# Reshaping a nanobody against a Desulfovibrio ArsR family regulator

The binder covers a mixed surface on an ArsR family transcriptional regulator from Desulfovibrio: a leucine-bearing patch between helices, a helical stretch with exposed aspartates, and the C-terminal tail. All structures here are computed, and effects on binding are inferred from those models rather than measured.

Target sequence: MSFQTVLAEDRRLCILRLLSGSPGREANHYVLKTALQSLGHAVSHDVVKGDLAWLDAQGLVATSDKSDVTVATLRAYGQDVADGVASVPGVKRPMPGE

Starting nanobody: QVQLVESGGGLVQAGGSLRLSCAASGFDFGNNLMRWYRQAPGKEREWVAAIRLSGGRTYYADSVKGRFTISRDNAKNTVYLQMNSLKPEDTAVYYCNVRIKLSIFRYINYWGQGTQVTVSA

The two are predicted to dock like this:
């Protein structure tokens, strides 16, 4: 597994967990970018939007676009993956105690 | 202060049953997920089962599906793991776990001390 793949899988788990902890289980991509930077994932807006589109395609989040702002809402399946009780290839599986 | 106390472990022959209990205190059960993990000697700790305290939805690792049942008693703040059709590979220390959100970016995991389950051939 490449280092880039490891980083992308961890970043996607971080996104699911940030949404899980957010009011209404949702956040826009600007908030997510800022929060990801504080978690060690300094990536562009386009990378965040790309992750959100990918997570939507897997049924983990729902996305909505208005005026170039993407809002993501965590789906029930996404909550299960964030909690480690389901898994999807491309999202890091949480270790015990994470 | 959060406290988790497991009990109900012991020695049992293959094919037998045990019921583990996890008595919990010091936190709001609310929307938390209570989990069972196990760790065999020389192996990494692995997830076994989970229950959402809100709504009661249950989840199982493939290796235990159909044999183990997780449940809860809200009045007693206790989570149970009913283990049936036990096999020698189920031998492990079983741990109860809860992951509690402190803030939007901060979580703490709490673990019990564990209870030993030994399944003899």
């Amino acid at each position: 597994m490449s280092f880039q793949t490891v980083l992308a899988e961890d970043r996607r788990l971080c996104i699911l967990r940030l949404l899980s902890g957010s009011p209404g289980r949702e956040a826009n991509h600007y908030v997510l970018k800022t929060a990801l930077q504080s978690l060690g994932h300094a990536v562009s807006h386009d990378v965040v939007k790309g992750d959100l589109a990918w997570l939507d395609a897997q049924g983990l989040v729902a996305t909505s676009d208005k005026s170039d702002v993407t809002v993501a809402t965590l789906r029930a399946y996404g909550q299960d993956v964030a909690d480690g009780v389901a898994s999807v290839p491309g999202v890091k599986r949480p270790m015990p105690g994470e | 202060q959060v406290q988790l106390v497991e009990s109900g472990g012991g020695l049992v022959q293959a094919g037998g049953s045990l019921r583990l209990s996890c008595a919990a205190s010091g936190f709001d059960f609310g929307n938390n997920l209570m989990r069972w993990y196990r760790q065999a000697p020389g192996k990494e700790r692995e997830w076994v089962a989970a229950i959402r305290l809100s709504g009661g939805r249950t989840y199982y690792a493939d290796s235990v599906k159909g044999r183990f049942t997780i449940s809860r008693d809200n009045a007693k703040n206790t989570v149970y793991l009913q283990m049936n059709s036990l096999k020698p590979e189920d031998t492990a220390v079983y741990y109860c776990n809860v992951r509690i959100k402190l803030s939007i970016f901060r979580y703490i995991n709490y673990w019990g001390q564990g209870t030993q389950v030994t399944v003899s051939a």

Numbering runs sequentially along each chain, without an antibody scheme. Substitutions are always in the binder. Each mutant is built on and compared with the baseline, the best design so far.

## R35H, I104H and N109Q

Binder Arg35 in CDR1 forms a salt bridge with target Asp83. In CDR3, Ile104 rests on target Gly21 and Asn109 hydrogen-bonds to the backbone of target Gly97. What do R35H, I104H and N109Q do together?

They are predicted to be very harmful, leaving no reliable docked structure. Histidine is shorter than arginine and mostly uncharged, so losing the salt bridge is one plausible cause.

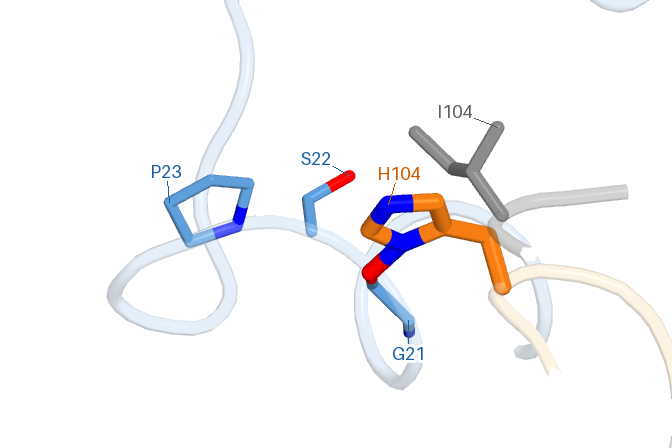
I104H near target Gly21, Ser22 and Pro23, with the old side chain gray, the new one orange and target residues blue. Throughout, dashed lines are the polar contacts of just the one model drawn; the text follows the consensus of the predictions, so the two can differ.

## R35I and F105L

Phe105 in CDR3 lies against target Leu18 and Ala35. How does F105L fare alongside R35I, which replaces the arginine paired with target Asp83?

The pair is predicted to be strongly deleterious, and the binder's placement becomes uncertain. Isoleucine cannot pair with a carboxylate, and leucine covers less surface than phenylalanine. Both mutants lacking Arg35 fare badly, though neither isolates it.

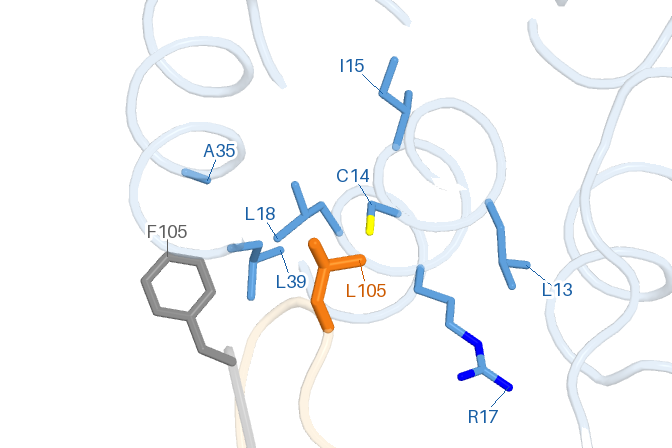
F105L, overlaid on the baseline pose, near target Arg17, Leu18, Ala35 and Leu39.

## N31G and I104W

Asn31 in CDR1 has no lasting target contact, and Ile104 touches only target Gly21. What follows from N31G with I104W?

This mutant is predicted to be beneficial and becomes the baseline. Trp104 spreads across target Leu18, Gly21, Val31 and Ala35, and hydrogen-bonds to Ser22 and the Leu18 backbone. Indole offers a broad nonpolar face and an NH donor, which suits a greasy patch with polar edges. Gly31 makes no steady contact, so tryptophan is the likelier contributor.

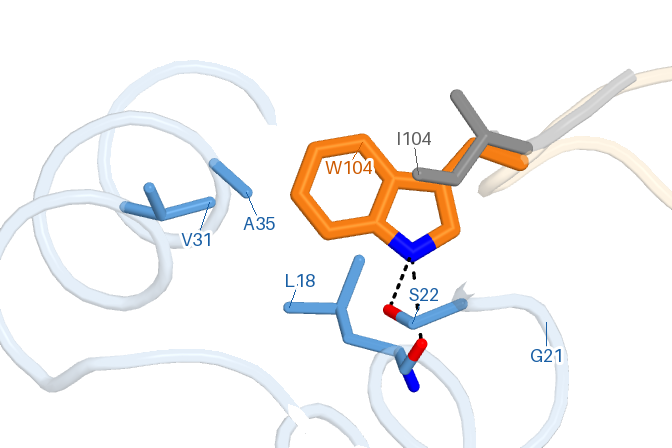
I104W among target Leu18, Gly21, Ser22, Val31 and Ala35.

## G55S and F105Y

Gly55 in CDR2 has no regular partner, while Phe105 now meets target Leu18 and Leu39. Do G55S and F105Y make a difference?

The combination is predicted to be neutral and is not kept. Tyr105 holds Leu18 but loses Leu39, and Ser55 gains nothing. The site appears to tolerate the added hydroxyl.

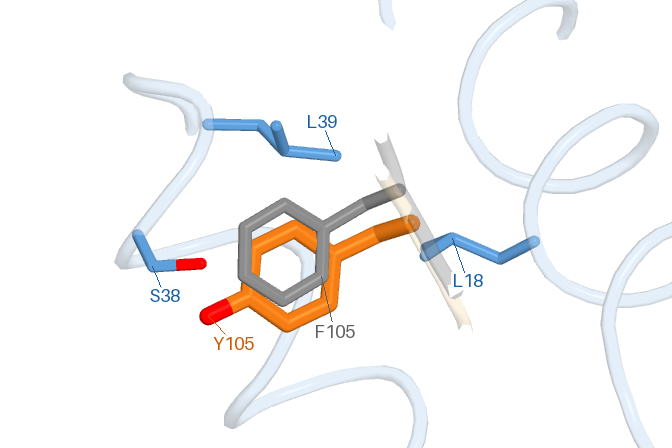
F105Y beside target Leu18, Ser38 and Leu39.

## R52Q and W104A

Arg52 in CDR2 forms salt bridges with target Asp80 and Asp83, and Trp104 covers the patch around target Leu18. What is the effect of R52Q with W104A?

It is predicted to be severely harmful, with no dependable complex. Glutamine lacks the charge and alanine lacks the ring, so two separate parts of the interface are probably weakened at once.

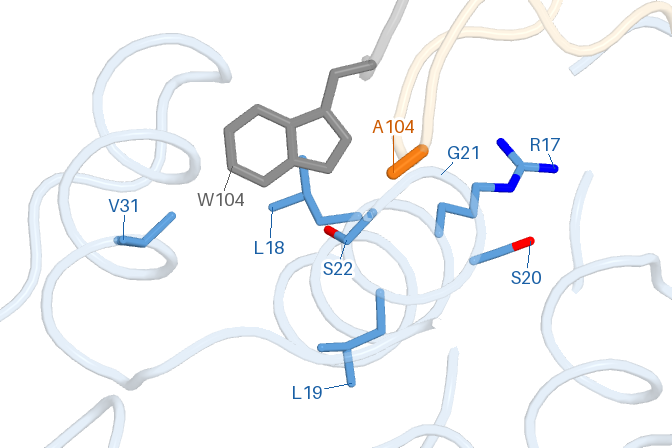
W104A, overlaid on the baseline pose, near target Leu18, Gly21, Ser22 and Val31.

## R52K and F105R

R52K keeps a positive charge facing target Asp80 and Asp83, while F105R replaces the ring on target Leu18 and Leu39. How do they fare?

Together they are predicted to be highly deleterious, and no convincing binding arrangement emerges. Lysine may span two carboxylates less well than arginine's forked tip does. Alternatively, a charge against the leucines, near target Arg17, could account for the loss.

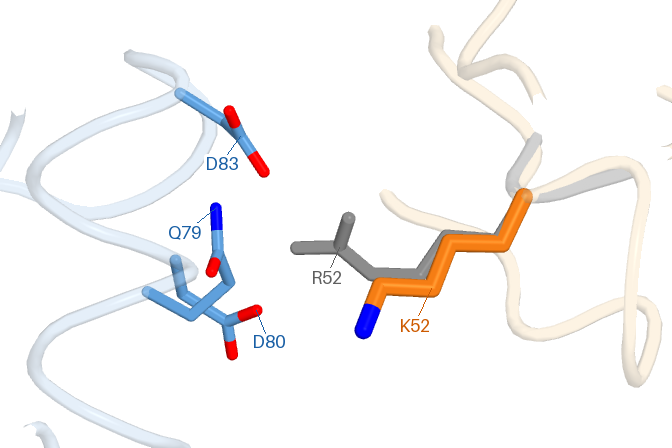
R52K, overlaid on the baseline pose, with target Gln79, Asp80 and Asp83.

## F105Y, Y107W and N109S

In CDR3, Phe105 contacts target Leu18 and Leu39, Tyr107 grazes target Arg17, Ser20 and Gly21, and Asn109 bonds to the target's Gly97 backbone. What comes of F105Y, Y107W and N109S?

The trio is predicted to be helpful, and all three enter the baseline. Tyr105 retains both leucines, Trp107 settles against Arg17 and Gly21, and Ser109 preserves the Gly97 bond. New hydrogen bonds also reach the target's tail backbone, from binder Arg35 to Gly97 and Glu98 and from framework Tyr37 to Gly97. The larger indole may cover the arginine better, while the smaller serine may let the tail draw closer.

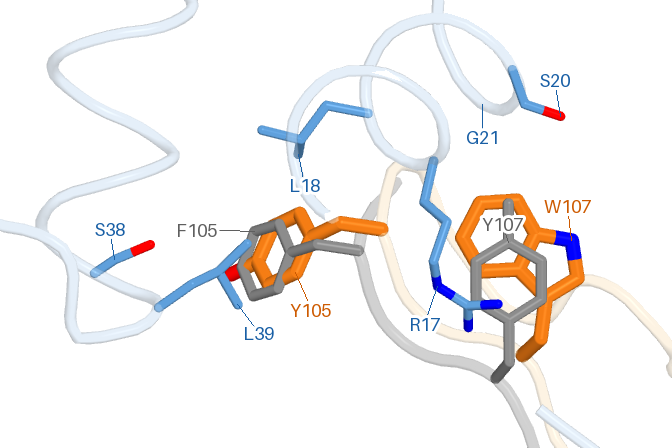
F105Y and Y107W near target Arg17, Leu18, Gly21 and Leu39.

## R57S, R99Q and Y105I

Arg57 in CDR2 only brushes target Asp80. Arg99 in CDR3 pairs with target Asp83 and contacts Glu98, but sits near the like-charged target Arg17. Tyr105 covers the two leucines. What happens with R57S, R99Q and Y105I?

The mutant is predicted to be very harmful. Gln99 keeps a bond to the Glu98 backbone but loses the salt bridge, Ile105 reaches only Leu18, and Ser57 has no steady partner. Binder Arg35 pairs with Asp83, while its tail bonds and that of Tyr37 disappear. These losses seem to outweigh any relief from repulsion.

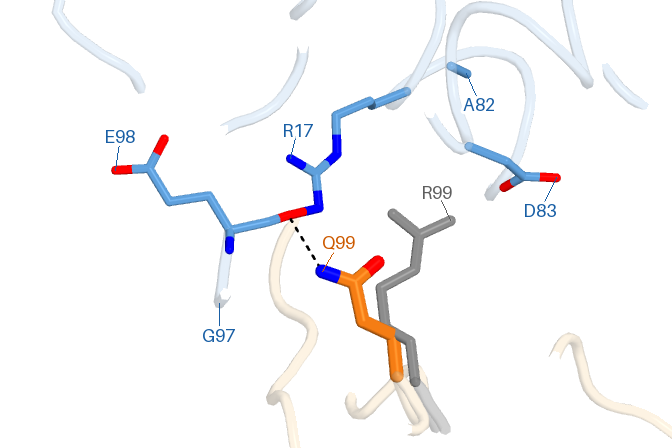
R99Q with target Arg17, Asp83, Gly97 and Glu98.

## K101T and W107L

Lys101 in CDR3 lies on target Gly21 and bonds to its backbone, while Trp107 rests on target Arg17 and Gly21. What do K101T and W107L change?

Their effect is predicted to be strongly deleterious. Thr101 loses steady contact, Leu107 scarcely reaches Arg17, and the tail bonds from binder Arg35 and Tyr37 vanish. Both replacements are probably too small to reach this edge of the helix.

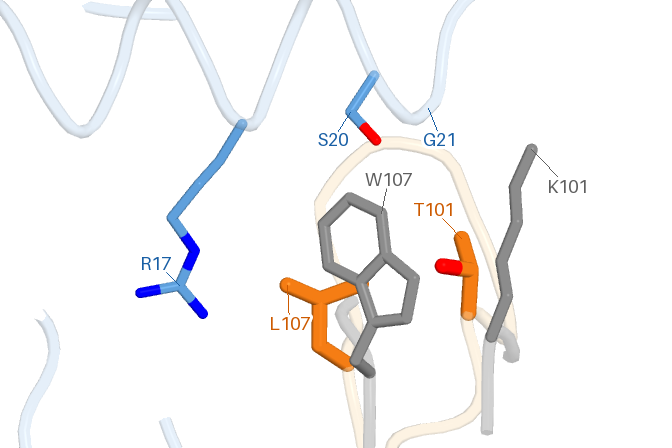
W107L and K101T near target Arg17, Ser20 and Gly21.

## Y105F and S109N

Tyr105 sits on target Leu18 and Leu39, and Ser109 bonds to target Gly97. What if Y105F and S109N restore the original residues while Trp107 stays?

The reversion is predicted to be harmful. Phe105 touches both leucines plus target Ala35, and Asn109 still bonds to Gly97, yet Arg35 and Tyr37 lose their tail bonds. This suggests that Trp107 alone does not supply the whole earlier gain.

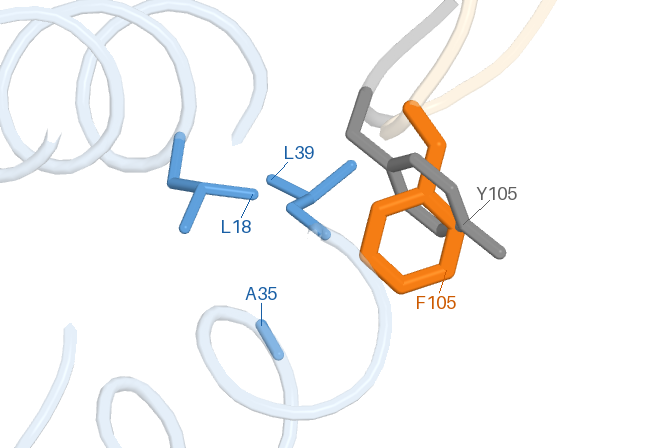
Y105F with target Leu18, Ala35 and Leu39.

## N97K and Y105F

Binder Asn97, at the base of CDR3, lightly touches target Gly97. How does N97K behave together with Y105F, which alters the ring on target Leu18 and Leu39?

This pair is predicted to be deleterious. Lys97 bonds to the backbone of target Pro96 and Glu98, and binder Arg35 pairs with Asp83, but Arg35 and Tyr37 lose their tail bonds. Phe105 merely skims target Ser38. Lysine may compete for the tail, although the same bonds also vanish in the previous Y105F mutant.

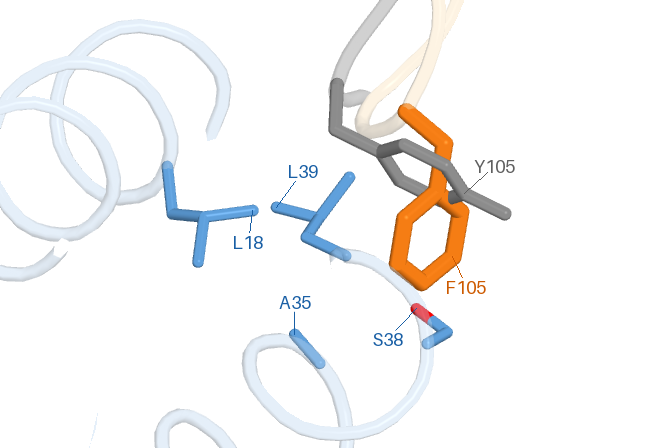
Y105F near target Leu18, Ala35, Ser38 and Leu39.

## L33Y, R52N and W104Y

Leu33 in CDR1 leans on target Asp83, Arg52 bridges that residue and Asp80, and Trp104 fills the patch around target Leu18. What results from L33Y, R52N and W104Y?

The set is predicted to be severely harmful, yielding no trustworthy complex. Asparagine cannot form salt bridges, Tyr33 may crowd Asp83, and Tyr104 has a smaller ring than tryptophan. Their shares cannot be separated.

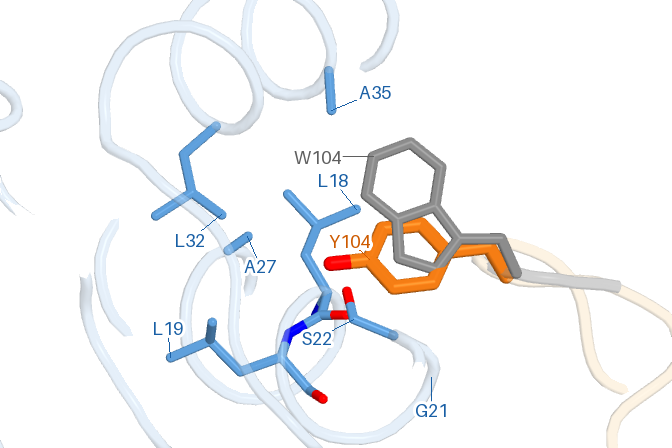
W104Y, overlaid on the baseline pose, near target Leu18, Gly21, Ser22 and Ala35.

## R52Y and L53P

Arg52 faces the target's two aspartates, while its CDR2 neighbor Leu53 has no consistent contact. What is the outcome of R52Y with L53P?

It is predicted to be highly deleterious, and the docking is again unreliable. Tyrosine removes the charge, and proline may distort the loop. Every mutant lacking Arg52 fares badly, which implicates that residue, although each carries other substitutions.

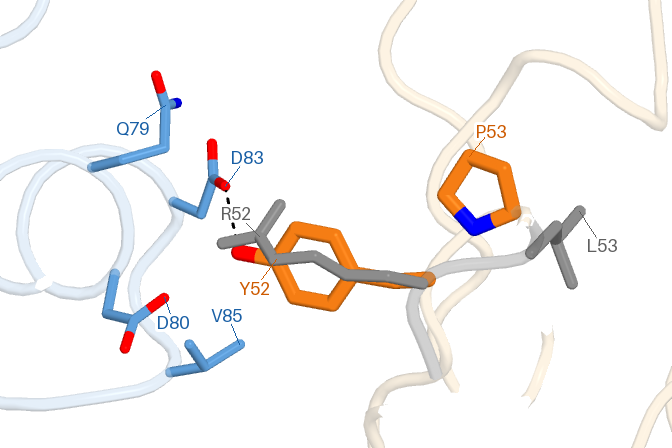
R52Y and L53P near target Gln79, Asp80, Asp83 and Val85.

## M34I and S103A

Neither Met34 in CDR1 nor Ser103 in CDR3 touches the target steadily. What do M34I and S103A do?

They are predicted to be beneficial, and both join the baseline. Neither new residue makes steady contact, but binder Tyr105 now also lies against target Arg17. A subtle change in loop support is possible, though the contacts do not really explain the gain.

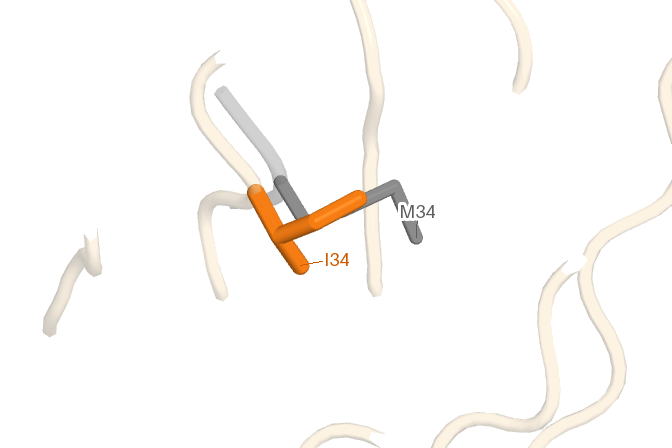
M34I, with no target residue close enough to draw.

## N32Q, G55S and I100L

Asn32 in CDR1, Gly55 in CDR2 and Ile100 in CDR3 all lack stable target partners. How do N32Q, G55S and I100L fare?

The mutant is predicted to be harmless but no improvement, so the baseline stands. These modest changes create no lasting contacts, which probably explains the tolerance.

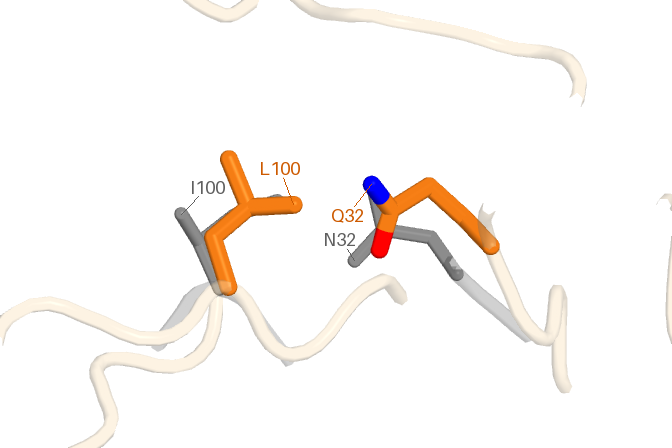
N32Q and I100L, with no target residue near enough to show.

## N32Q and G55S

What if N32Q and G55S, both at positions without steady target contact, are made with Ile100 left in place?

The result is predicted to be neutral, and neither is kept. Gln32 and Ser55 again find no partner. Comparison with the previous mutant suggests that I100L also matters little.

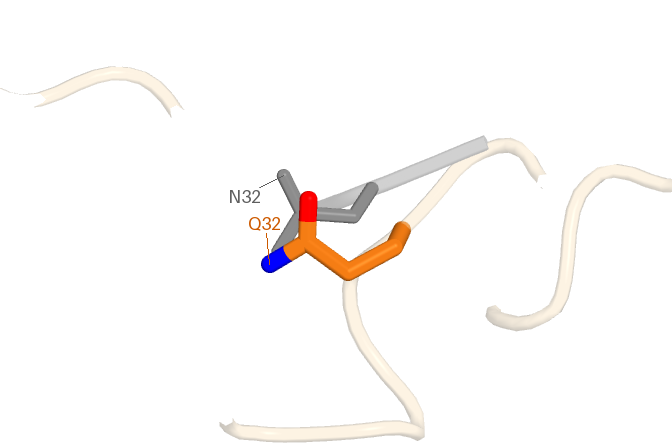
N32Q, with no target residue within drawing range.

## What the target wants

The best design carries N31G, M34I, S103A, I104W, F105Y, Y107W and N109S. It has a confidently modelled interface and is predicted to bind far better than the start.

Final nanobody: QVQLVESGGGLVQAGGSLRLSCAASGFDFGGNLIRWYRQAPGKEREWVAAIRLSGGRTYYADSVKGRFTISRDNAKNTVYLQMNSLKPEDTAVYYCNVRIKLAWYRWISYWGQGTQVTVSA

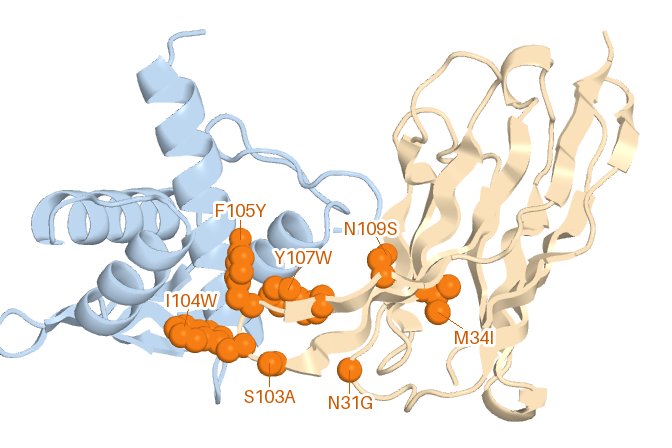
The whole final complex, with the target pale blue, the binder pale orange and side chains that differ from the start as orange spheres.

On the helical patch, the predictions favor large aromatic side chains from CDR3. Trp104 covers target Leu18, Gly21, Val31 and Ala35, Tyr105 meets Cys14, Arg17, Leu18 and Leu39, and Trp107 lies on Arg17. Beside them, the long Lys101 reaches the target's Gly21 backbone.

At the acidic stretch they favor arginine, with binder Arg52 pairing with target Asp80 and Asp83, and Arg99 with Asp83. Binder Leu33, Trp47 and Tyr59 surround these pairs, contacting Asp80, Asp83 and Val85 between them.

Along the tail they favor hydrogen-bond donors, with binder Arg35, Tyr37, Arg99 and Ser109 engaging the backbone of target Gly97 and Glu98. Framework Tyr37, Arg45 and Trp111 rest on target Pro96.

The predictions weigh against replacing Arg35, Arg52 or Arg99, shortening Lys101, or shrinking the CDR3 aromatics, although all of this evidence comes from combined substitutions. They also caution against trading the established tail bonds for new contacts.